Mutating an antibody against a DNA methyltransferase domain

The surface this antibody covers is made of an acidic, glycine-rich loop near the target's N terminus, the helix that follows it, and a second helix that ends in a largely hydrophobic patch. The target is a methylated-DNA-[protein]-cysteine S-methyltransferase DNA binding domain-containing protein from Streptomycetaceae. All structures and binding outcomes here are computed, and none has been checked by experiment.

The target sequence: MTDSGTDDGEGALPPFAESVLDLTERIPPGRVMTYGDVAEYLGEGGPRQVGRVMALYGGAVPWWRVIRADGALLPGHEQRALARYREEGTPLRSTAGRGPARGSRAAEDLPRVDLKLARWDGR

The starting antibody Fv: VH: EVQLQESGPSLVKPSQTLSLTCSVTGVSITRYLWNWIRKFPGNKFEYMGYIGFMGETEYNPSLKSRISFTRDTSKNQFYLKLNSVTTEDTATYYCAIERLTIWGAGTTVTVSS VL: DVVMTQSPVSLPVSLGDQASISCRSSQSLLYSDGNNYLHWFLQKPGQSPKLLIYKASNRASGVPDRFSGSGSGTDFTFKISRVEAEDLGVYFCFQNFQLPVTFGGGTKLEIK

Computed backbone of the complex, before any changes:
Amino acid sequence: MTDSGTDDGEGALPPFAESVLDLTERIPPGRVMTYGDVAEYLGEGGPRQVGRVMALYGGAVPWWRVIRADGALLPGHEQRALARYREEGTPLRSTAGRGPARGSRAAEDLPRVDLKLARWDGR
Amino acid sequence: EVQLQESGPSLVKPSQTLSLTCSVTGVSITRYLWNWIRKFPGNKFEYMGYIGFMGETEYNPSLKSRISFTRDTSKNQFYLKLNSVTTEDTATYYCAIERLTIWGAGTTVTVSS
Amino acid sequence: DVVMTQSPVSLPVSLGDQASISCRSSQSLLYSDGNNYLHWFLQKPGQSPKLLIYKASNRASGVPDRFSGSGSGTDFTFKISRVEAEDLGVYFCFQNFQLPVTFGGGTKLEIK
Repeated sequence: MTDSGTDDGEGALPPFAESVLDLTERIPPGRVMTYGDVAEYLGEGGPRQVGRVMALYGGAVPWWRVIRADGALLPGHEQRALARYREEGTPLRSTAGRGPARGSRAAEDLPRVDLKLARWDGR
Repeated sequence: EVQLQESGPSLVKPSQTLSLTCSVTGVSITRYLWNWIRKFPGNKFEYMGYIGFMGETEYNPSLKSRISFTRDTSKNQFYLKLNSVTTEDTATYYCAIERLTIWGAGTTVTVSS
Repeated sequence: DVVMTQSPVSLPVSLGDQASISCRSSQSLLYSDGNNYLHWFLQKPGQSPKLLIYKASNRASGVPDRFSGSGSGTDFTFKISRVEAEDLGVYFCFQNFQLPVTFGGGTKLEIK
């Protein structure tokens, strides 16, 4: 049964936003796409435009599966994203070999998504 | 069930700031983008802008110098402020969810001396 | 801004008649996904706007099948096959193909 009044396919979502969010919902658990991967897959826009759509409209989709090309966690949402990656088995890579910088913040010590292993090709 | 309700003053004097509240029940405002729209006398609607699920805002350029949106996630409310109002700002003001599928019933604001 | 031109302004009907409302846009609303980003809503007196048709031809949940939409590009039509008393109010088209969202001027459906 679909939720009343908030069905994904119903209503007036702008066309590029709809395309980005529809693709985001298709990314399997444990897999990711970069903002650039999404733009390339859709054949429209660029990473900046995809990032803006995710920042405005991404709340009801698995937003943690669309990420920066460097694998860094979304600033301000690192713990929420990390919880989802652990739940879904998303491959992560450590930054432990770099050693902690004096005065580093918790976000700077967090792992990154391992794009070599996690990147989804759209199939 | 998601419901939206606008509230605020029904009468505002010219040059003052209009402040409106949209109260949301049935869903967290942090999940969706939220819109403000107004309807002038004569059935003319004007889109005013939005506040995104992370709090980012965008305004209709016609209003950009006078308008701001904010929110309070603990109260599940978002707000409109419109500065330096004139009688031309007399309208019914609506809030609406992201896809414009659910709107509030509107609140009528008259700008008059 | 995309200009939306809606006609007629007022549409008097008898109950049971068909009603037809036109909406034209100043530029194409057809996107590369094959959808037209033109939508229709009704505002009954004293009530919230209610979405009826989205993407030109899709009925929203709970909207009776006597309501339909058609058209593509710049020309769109909204129809009620058999008008009922509960259908009275003002009908609007709007587009969100290009921001800002813009609206038609409305068509008042009323009993003659």

HC and LC mark the binder's heavy and light chains. Numbering runs sequentially along each chain and follows no antibody scheme. Each variant is made from, and compared with, the best design so far, the incumbent.

Problem. HC I102, in CDR-H3, only grazes target G5. Assume HC I102->V is introduced. Is binding predicted to drop?

Solution. No, it is predicted to stay level, and the incumbent remains. Valine makes no steady target contact, and a backbone hydrogen bond between HC R31 and target A60 disappears. The extra carbon of isoleucine seems to matter little.

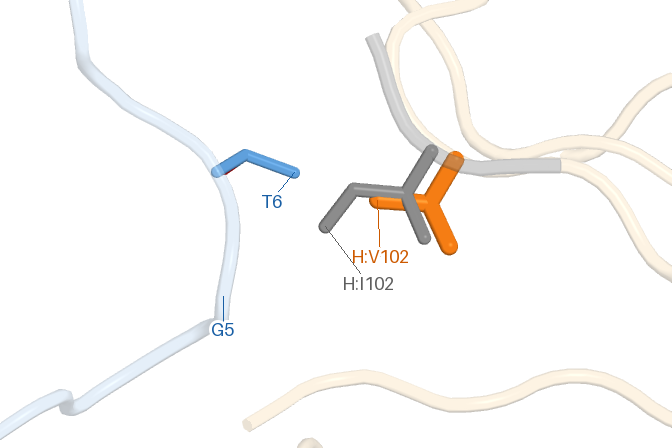
HC I102->V near target G5 and T6, with the old side chain gray, the new one orange and target residues blue. Only one of the repeated predictions is pictured each time, with dashes for its possible hydrogen bonds; the description keeps to bonds found in a majority of the models.

Problem. LC R59, in CDR-L2, brushes target E10. Would the LC R59->Y variant be a stronger or a weaker candidate for binding?

Solution. Neither; it is predicted to be equivalent and is not kept. Tyrosine finds no lasting contact. Arginine near glutamate may look useful, but this pair is probably too loosely associated to contribute much.

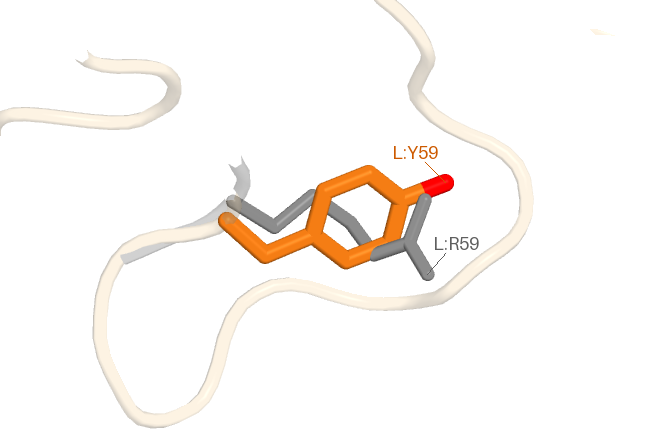
LC R59->Y, with no target residue close enough to draw.

Problem. HC Y32, in CDR-H1, rests against target T6 and A60, and LC Y37, in CDR-L1, against target P15. Would swapping the incumbent for HC Y32->Q + LC Y37->W improve our hit?

Solution. No, the prediction is a large setback. The variant cannot be placed reliably on the target, so there are no new contacts to read. Glutamine gives up an aromatic face and tryptophan needs more room; either or both could be responsible.

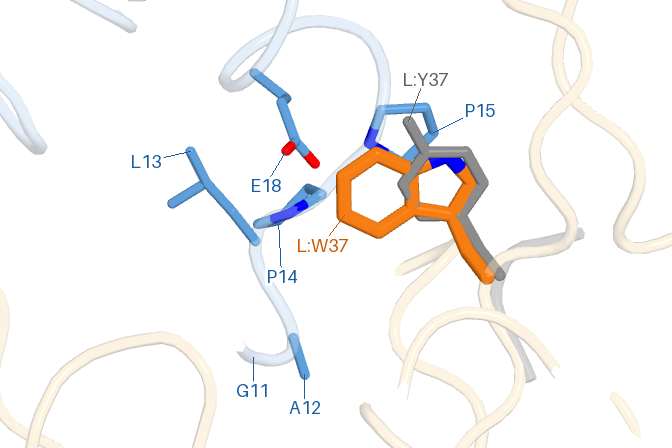
LC Y37->W with target G11 through P15 and E18.

Problem. In CDR-L1, LC Y31 and LC Y37 both lie against target P15, and LC Y31 also contacts and hydrogen-bonds to target E44. Would LC Y31->D + LC Y37->P count as affinity maturation?

Solution. No, it severely erodes predicted affinity, and no dependable complex emerges. Aromatic rings pack well against proline, and both are removed. Aspartate may also repel target E44, while the new proline may distort the binder's loop.

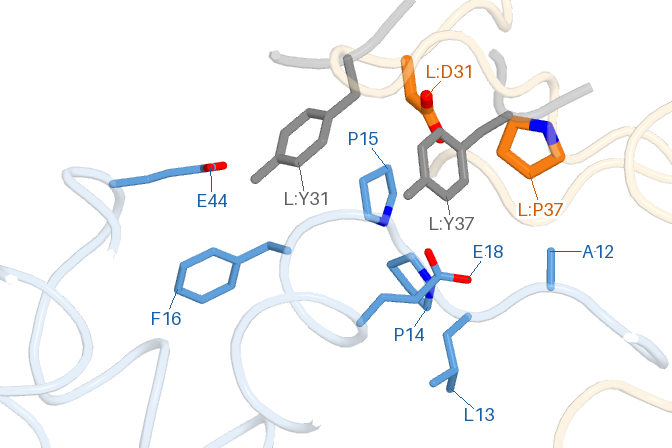
LC Y31->D + LC Y37->P with target A12 through F16, E18 and E44.

Problem. HC G52, in CDR-H2, lightly touches target L56, while LC Y31 engages target P15 and E44. How is binding affected by HC G52->F + LC Y31->D?

Solution. Very negatively, by prediction, and the binding geometry is left uncertain. Aspartate again replaces a ring with negative charge near target E44, but phenylalanine may also be too large for a glycine site. The pair does not separate these effects.

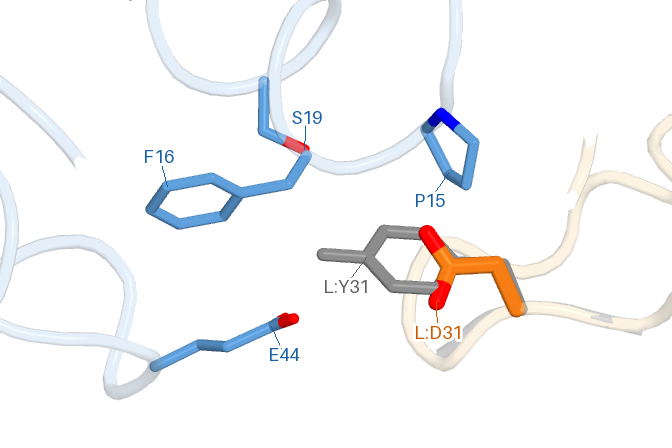
LC Y31->D with target P15, F16, S19 and E44.

Problem. HC E56, in CDR-H2, forms a salt bridge with target R52, and LC A60, in CDR-L2, sits against target E10. Does HC E56->G + LC A60->R bring about stronger binding than the incumbent's?

Solution. Yes, stronger binding is predicted, and this variant becomes the incumbent. The glycine just reaches target L56, and the arginine only skims target E10, so the contacts do not explain the gain. Both mutations make the binder more positive, which may suit the target's acidic loop, but neither can be credited alone.

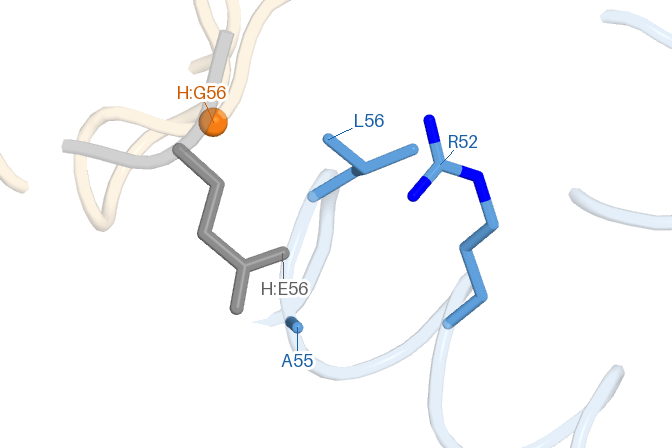
HC E56->G with target R52, A55 and L56.

Problem. HC R31, in CDR-H1, shares a backbone hydrogen bond with target A60. HC R99, in CDR-H3, lies along target D7, G9, G11 and L13, bonds backbone to backbone with A12, and forms a salt bridge with E18. Assume HC R31->F + HC R99->L is introduced. Is binding predicted to drop?

Solution. Yes, it is predicted to drop steeply, with no trustworthy bound arrangement. HC R99 is the likelier cause, since leucine cannot replace its salt bridge, although both mutations remove positive charge from a binder facing an acidic surface.

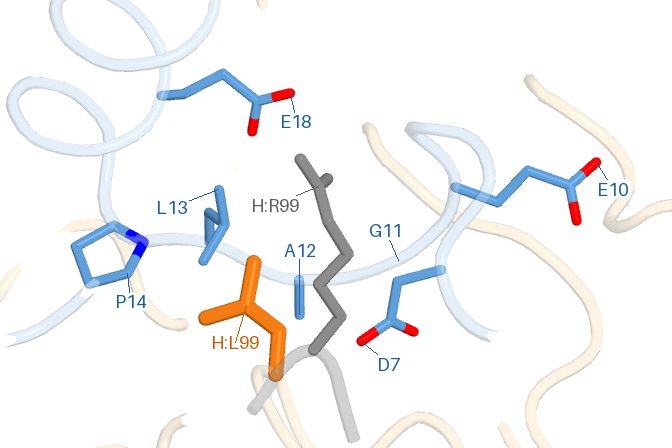
HC R99->L with target D7, E10 through P14, and E18.

Problem. LC D33, in CDR-L1, has no steady contact with the target. Would the LC D33->N variant be a stronger or a weaker candidate?

Solution. Stronger, the prediction suggests, and the mutation is carried forward. Asparagine comes into faint contact with target E18 and S19. Elsewhere, LC K55 now packs against target E18, and HC T101 hydrogen-bonds to the backbone of target G5. Asparagine keeps roughly the shape of aspartate without its charge, so relief of repulsion from target E18 is a plausible reason.

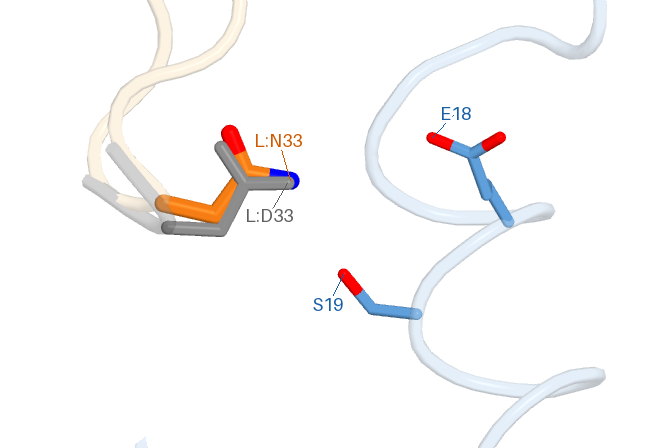
LC D33->N with target E18 and S19.

Problem. HC G52 still grazes target L56, and LC Y31 still meets target P15 and hydrogen-bonds to E44. Would replacing the incumbent with HC G52->M + LC Y31->I improve our hit?

Solution. No, it is a major predicted setback, and the complex cannot be modelled with confidence. Isoleucine has neither a ring nor a side-chain hydrogen-bond donor, and methionine may crowd CDR-H2. Either could account for the loss.

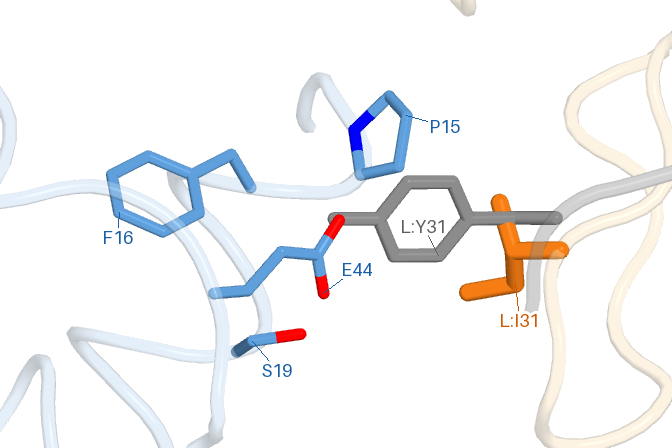
LC Y31->I with target P15, F16, S19 and E44.

Problem. LC F97, in CDR-L3, makes glancing contact with target P15. Would LC F97->W be considered an affinity-maturing change?

Solution. No, predicted affinity stays flat, and phenylalanine is retained. Tryptophan touches target P15 just as lightly, and the bond from HC T101 to target G5 is lost. The larger ring apparently adds no useful packing.

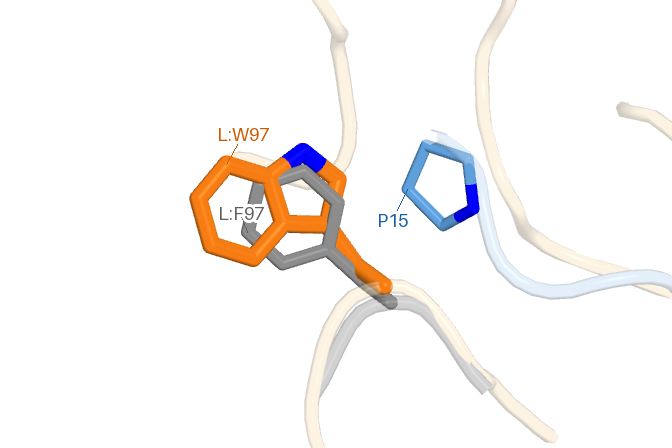
LC F97->W with target P15.

Problem. HC M54, in CDR-H2, reaches target A55, L74 and H77. LC N96, in CDR-L3, rests on target A12 and hydrogen-bonds to the backbone of A12 and L13. How is binding affected by HC M54->L + LC N96->V?

Solution. Positively, according to the prediction, and both mutations join the incumbent. Leucine keeps only target A55, while valine trades the hydrogen bonds for packing against target A12, L13 and P14. HC Y50 also gains a hydrogen bond to target R52, and LC F97 settles against target P15. A small hydrophobe may suit this nonpolar stretch better than an amide that must shed water to bind, though valine's share of the gain is not isolated.

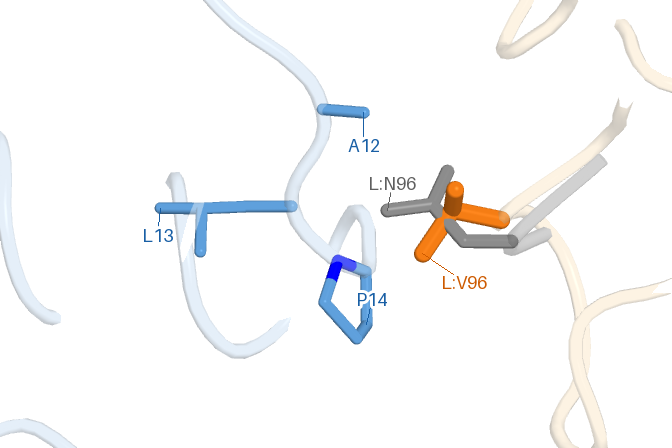
LC N96->V with target A12, L13 and P14.

Problem. HC F53, in CDR-H2, covers target A55 through G59 and shares a backbone hydrogen bond with L56. LC R59 hardly reaches target E10. Does HC F53->N + LC R59->F bring about stronger binding?

Solution. No, predicted binding weakens greatly, and no reliable placement is found. Tyrosine at LC 59 made little difference earlier, so suspicion falls on HC 53, where a small polar side chain probably cannot replace the ring's broad packing.

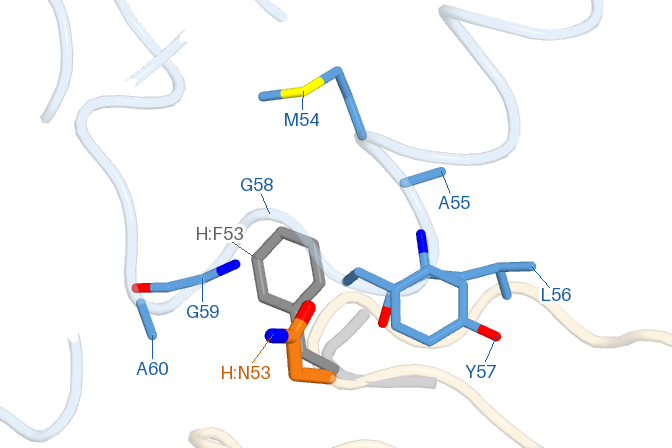
HC F53->N with target M54 through A60.

Problem. HC G52 has only marginal contact with target L56. Assume HC G52->I is introduced alone. Is binding predicted to drop?

Solution. Yes, it is predicted to fall sharply, leaving no convincing bound structure. Here the position is isolated. Together with the phenylalanine and methionine variants, this suggests that the site lacks room for a bulky side chain, or that the loop needs a backbone shape that glycine allows.

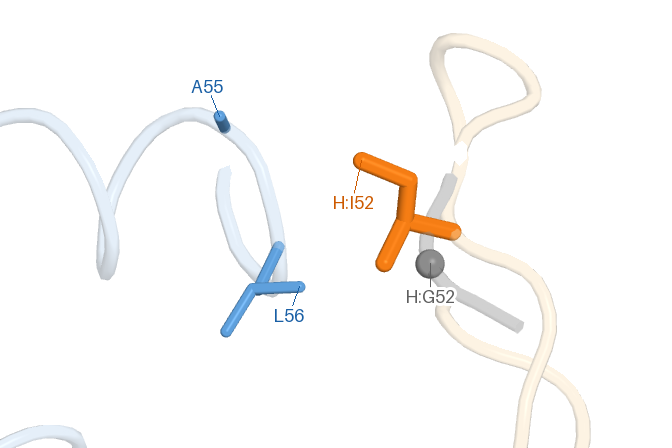
HC G52->I with target A55 and L56.

Problem. In CDR-H2, HC Y50 hydrogen-bonds to target R52 and leans on L56, while HC F53 spans target A55 through G59. Would HC Y50->L + HC F53->L be a stronger or a weaker candidate?

Solution. Much weaker, as modelled. HC L50 still contacts target L56 but loses the hydrogen bond. HC L53 keeps its backbone bond yet packs only against target G59. Nearby, HC R31 loses its bond to target A60, HC Y32 its packing there, and HC L33 its packing against target L56. New contacts from HC L54 to target H77 and from HC T57 to target R52 do not compensate. Hydrophobicity alone seems insufficient: one or both rings may help seat the neighbouring loop too.

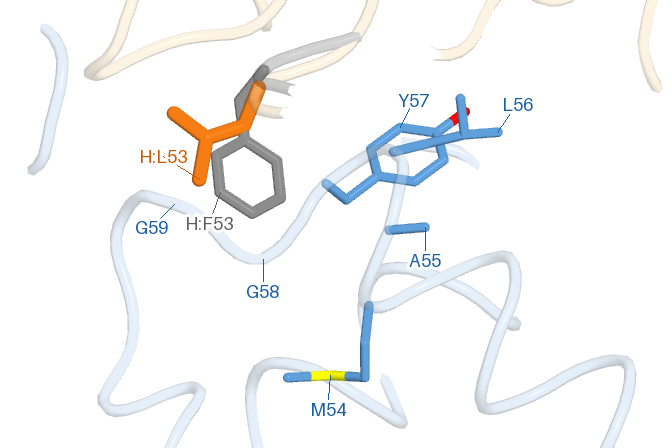
HC F53->L with target M54 through G59.

Problem. LC Y31 lies against target P15 and E44 and hydrogen-bonds to the latter. Would swapping the incumbent for the LC Y31->H variant improve our hit?

Solution. No, it is predicted to be a lateral change, so tyrosine stays. Histidine preserves the packing on target P15 and the bond to E44. Elsewhere, HC Y32 gains contact with target T6, and HC Y50 loses its bond to target R52. A ring that can donate a hydrogen bond seems sufficient here, something neither aspartate nor isoleucine offers.

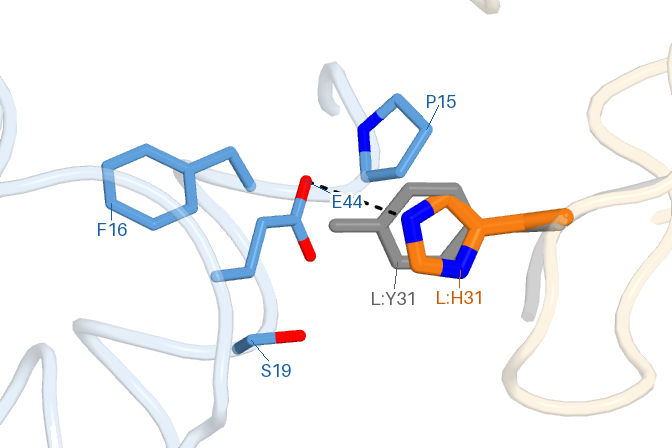
LC Y31->H with target P15, F16, S19 and E44.

Problem. HC L54 rests against target A55. Would HC L54->W be an affinity-maturing change?

Solution. No, it erodes predicted affinity, and leucine stays. Tryptophan reaches target A55, L74 and H77, as methionine once did, so lost contacts do not explain the result. Its bulk may carry a cost that the wider reach cannot repay.

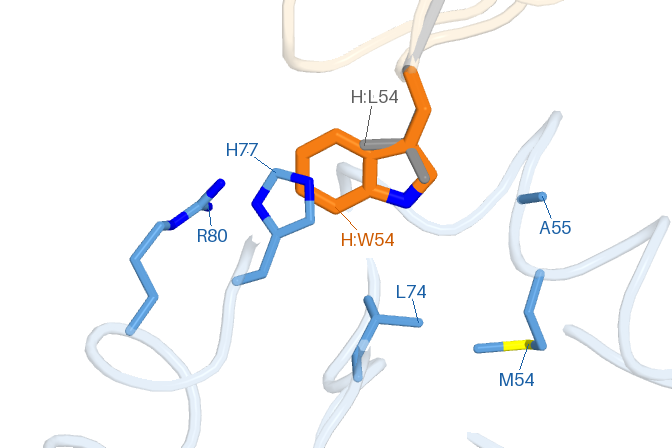
HC L54->W with target M54, A55, L74, H77 and R80.

The best design overall carries HC M54->L + HC E56->G + LC D33->N + LC A60->R + LC N96->V. It is predicted to bind far better than the starting antibody, and its interface is modelled with confidence.

Its sequence: VH: EVQLQESGPSLVKPSQTLSLTCSVTGVSITRYLWNWIRKFPGNKFEYMGYIGFLGGTEYNPSLKSRISFTRDTSKNQFYLKLNSVTTEDTATYYCAIERLTIWGAGTTVTVSS VL: DVVMTQSPVSLPVSLGDQASISCRSSQSLLYSNGNNYLHWFLQKPGQSPKLLIYKASNRRSGVPDRFSGSGSGTDFTFKISRVEAEDLGVYFCFQVFQLPVTFGGGTKLEIK

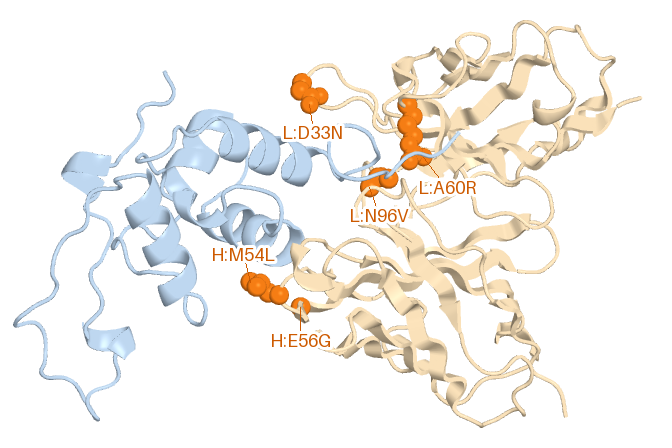
The whole final complex, with the target pale blue, the binder pale orange and the side chains that differ from the start as orange spheres.

What, then, does this target want from a binder? Over target A55 through A60, the predictions favor aromatic rings at HC 50 and HC 53, with glycine at HC 52 and leucine rather than tryptophan at HC 54. Around target P15 and E44, they favor a hydrogen-bonding ring at LC 31, either tyrosine or histidine. Tyrosines at HC 32 and LC 37 appear worth keeping, and valine at LC 96 appears to suit target A12 through P14. The evidence for these three, as for HC 50, HC 53 and HC 99, comes from paired mutations.

Along the acidic loop and target E18, the predictions favor keeping arginine at HC 99, placing a neutral amide at LC 33, and shifting the binder's charge toward positive. They argue against bulk at HC 52, acidic side chains near target E18 or E44, and trading the central aromatic rings for aliphatic or non-aromatic polar side chains.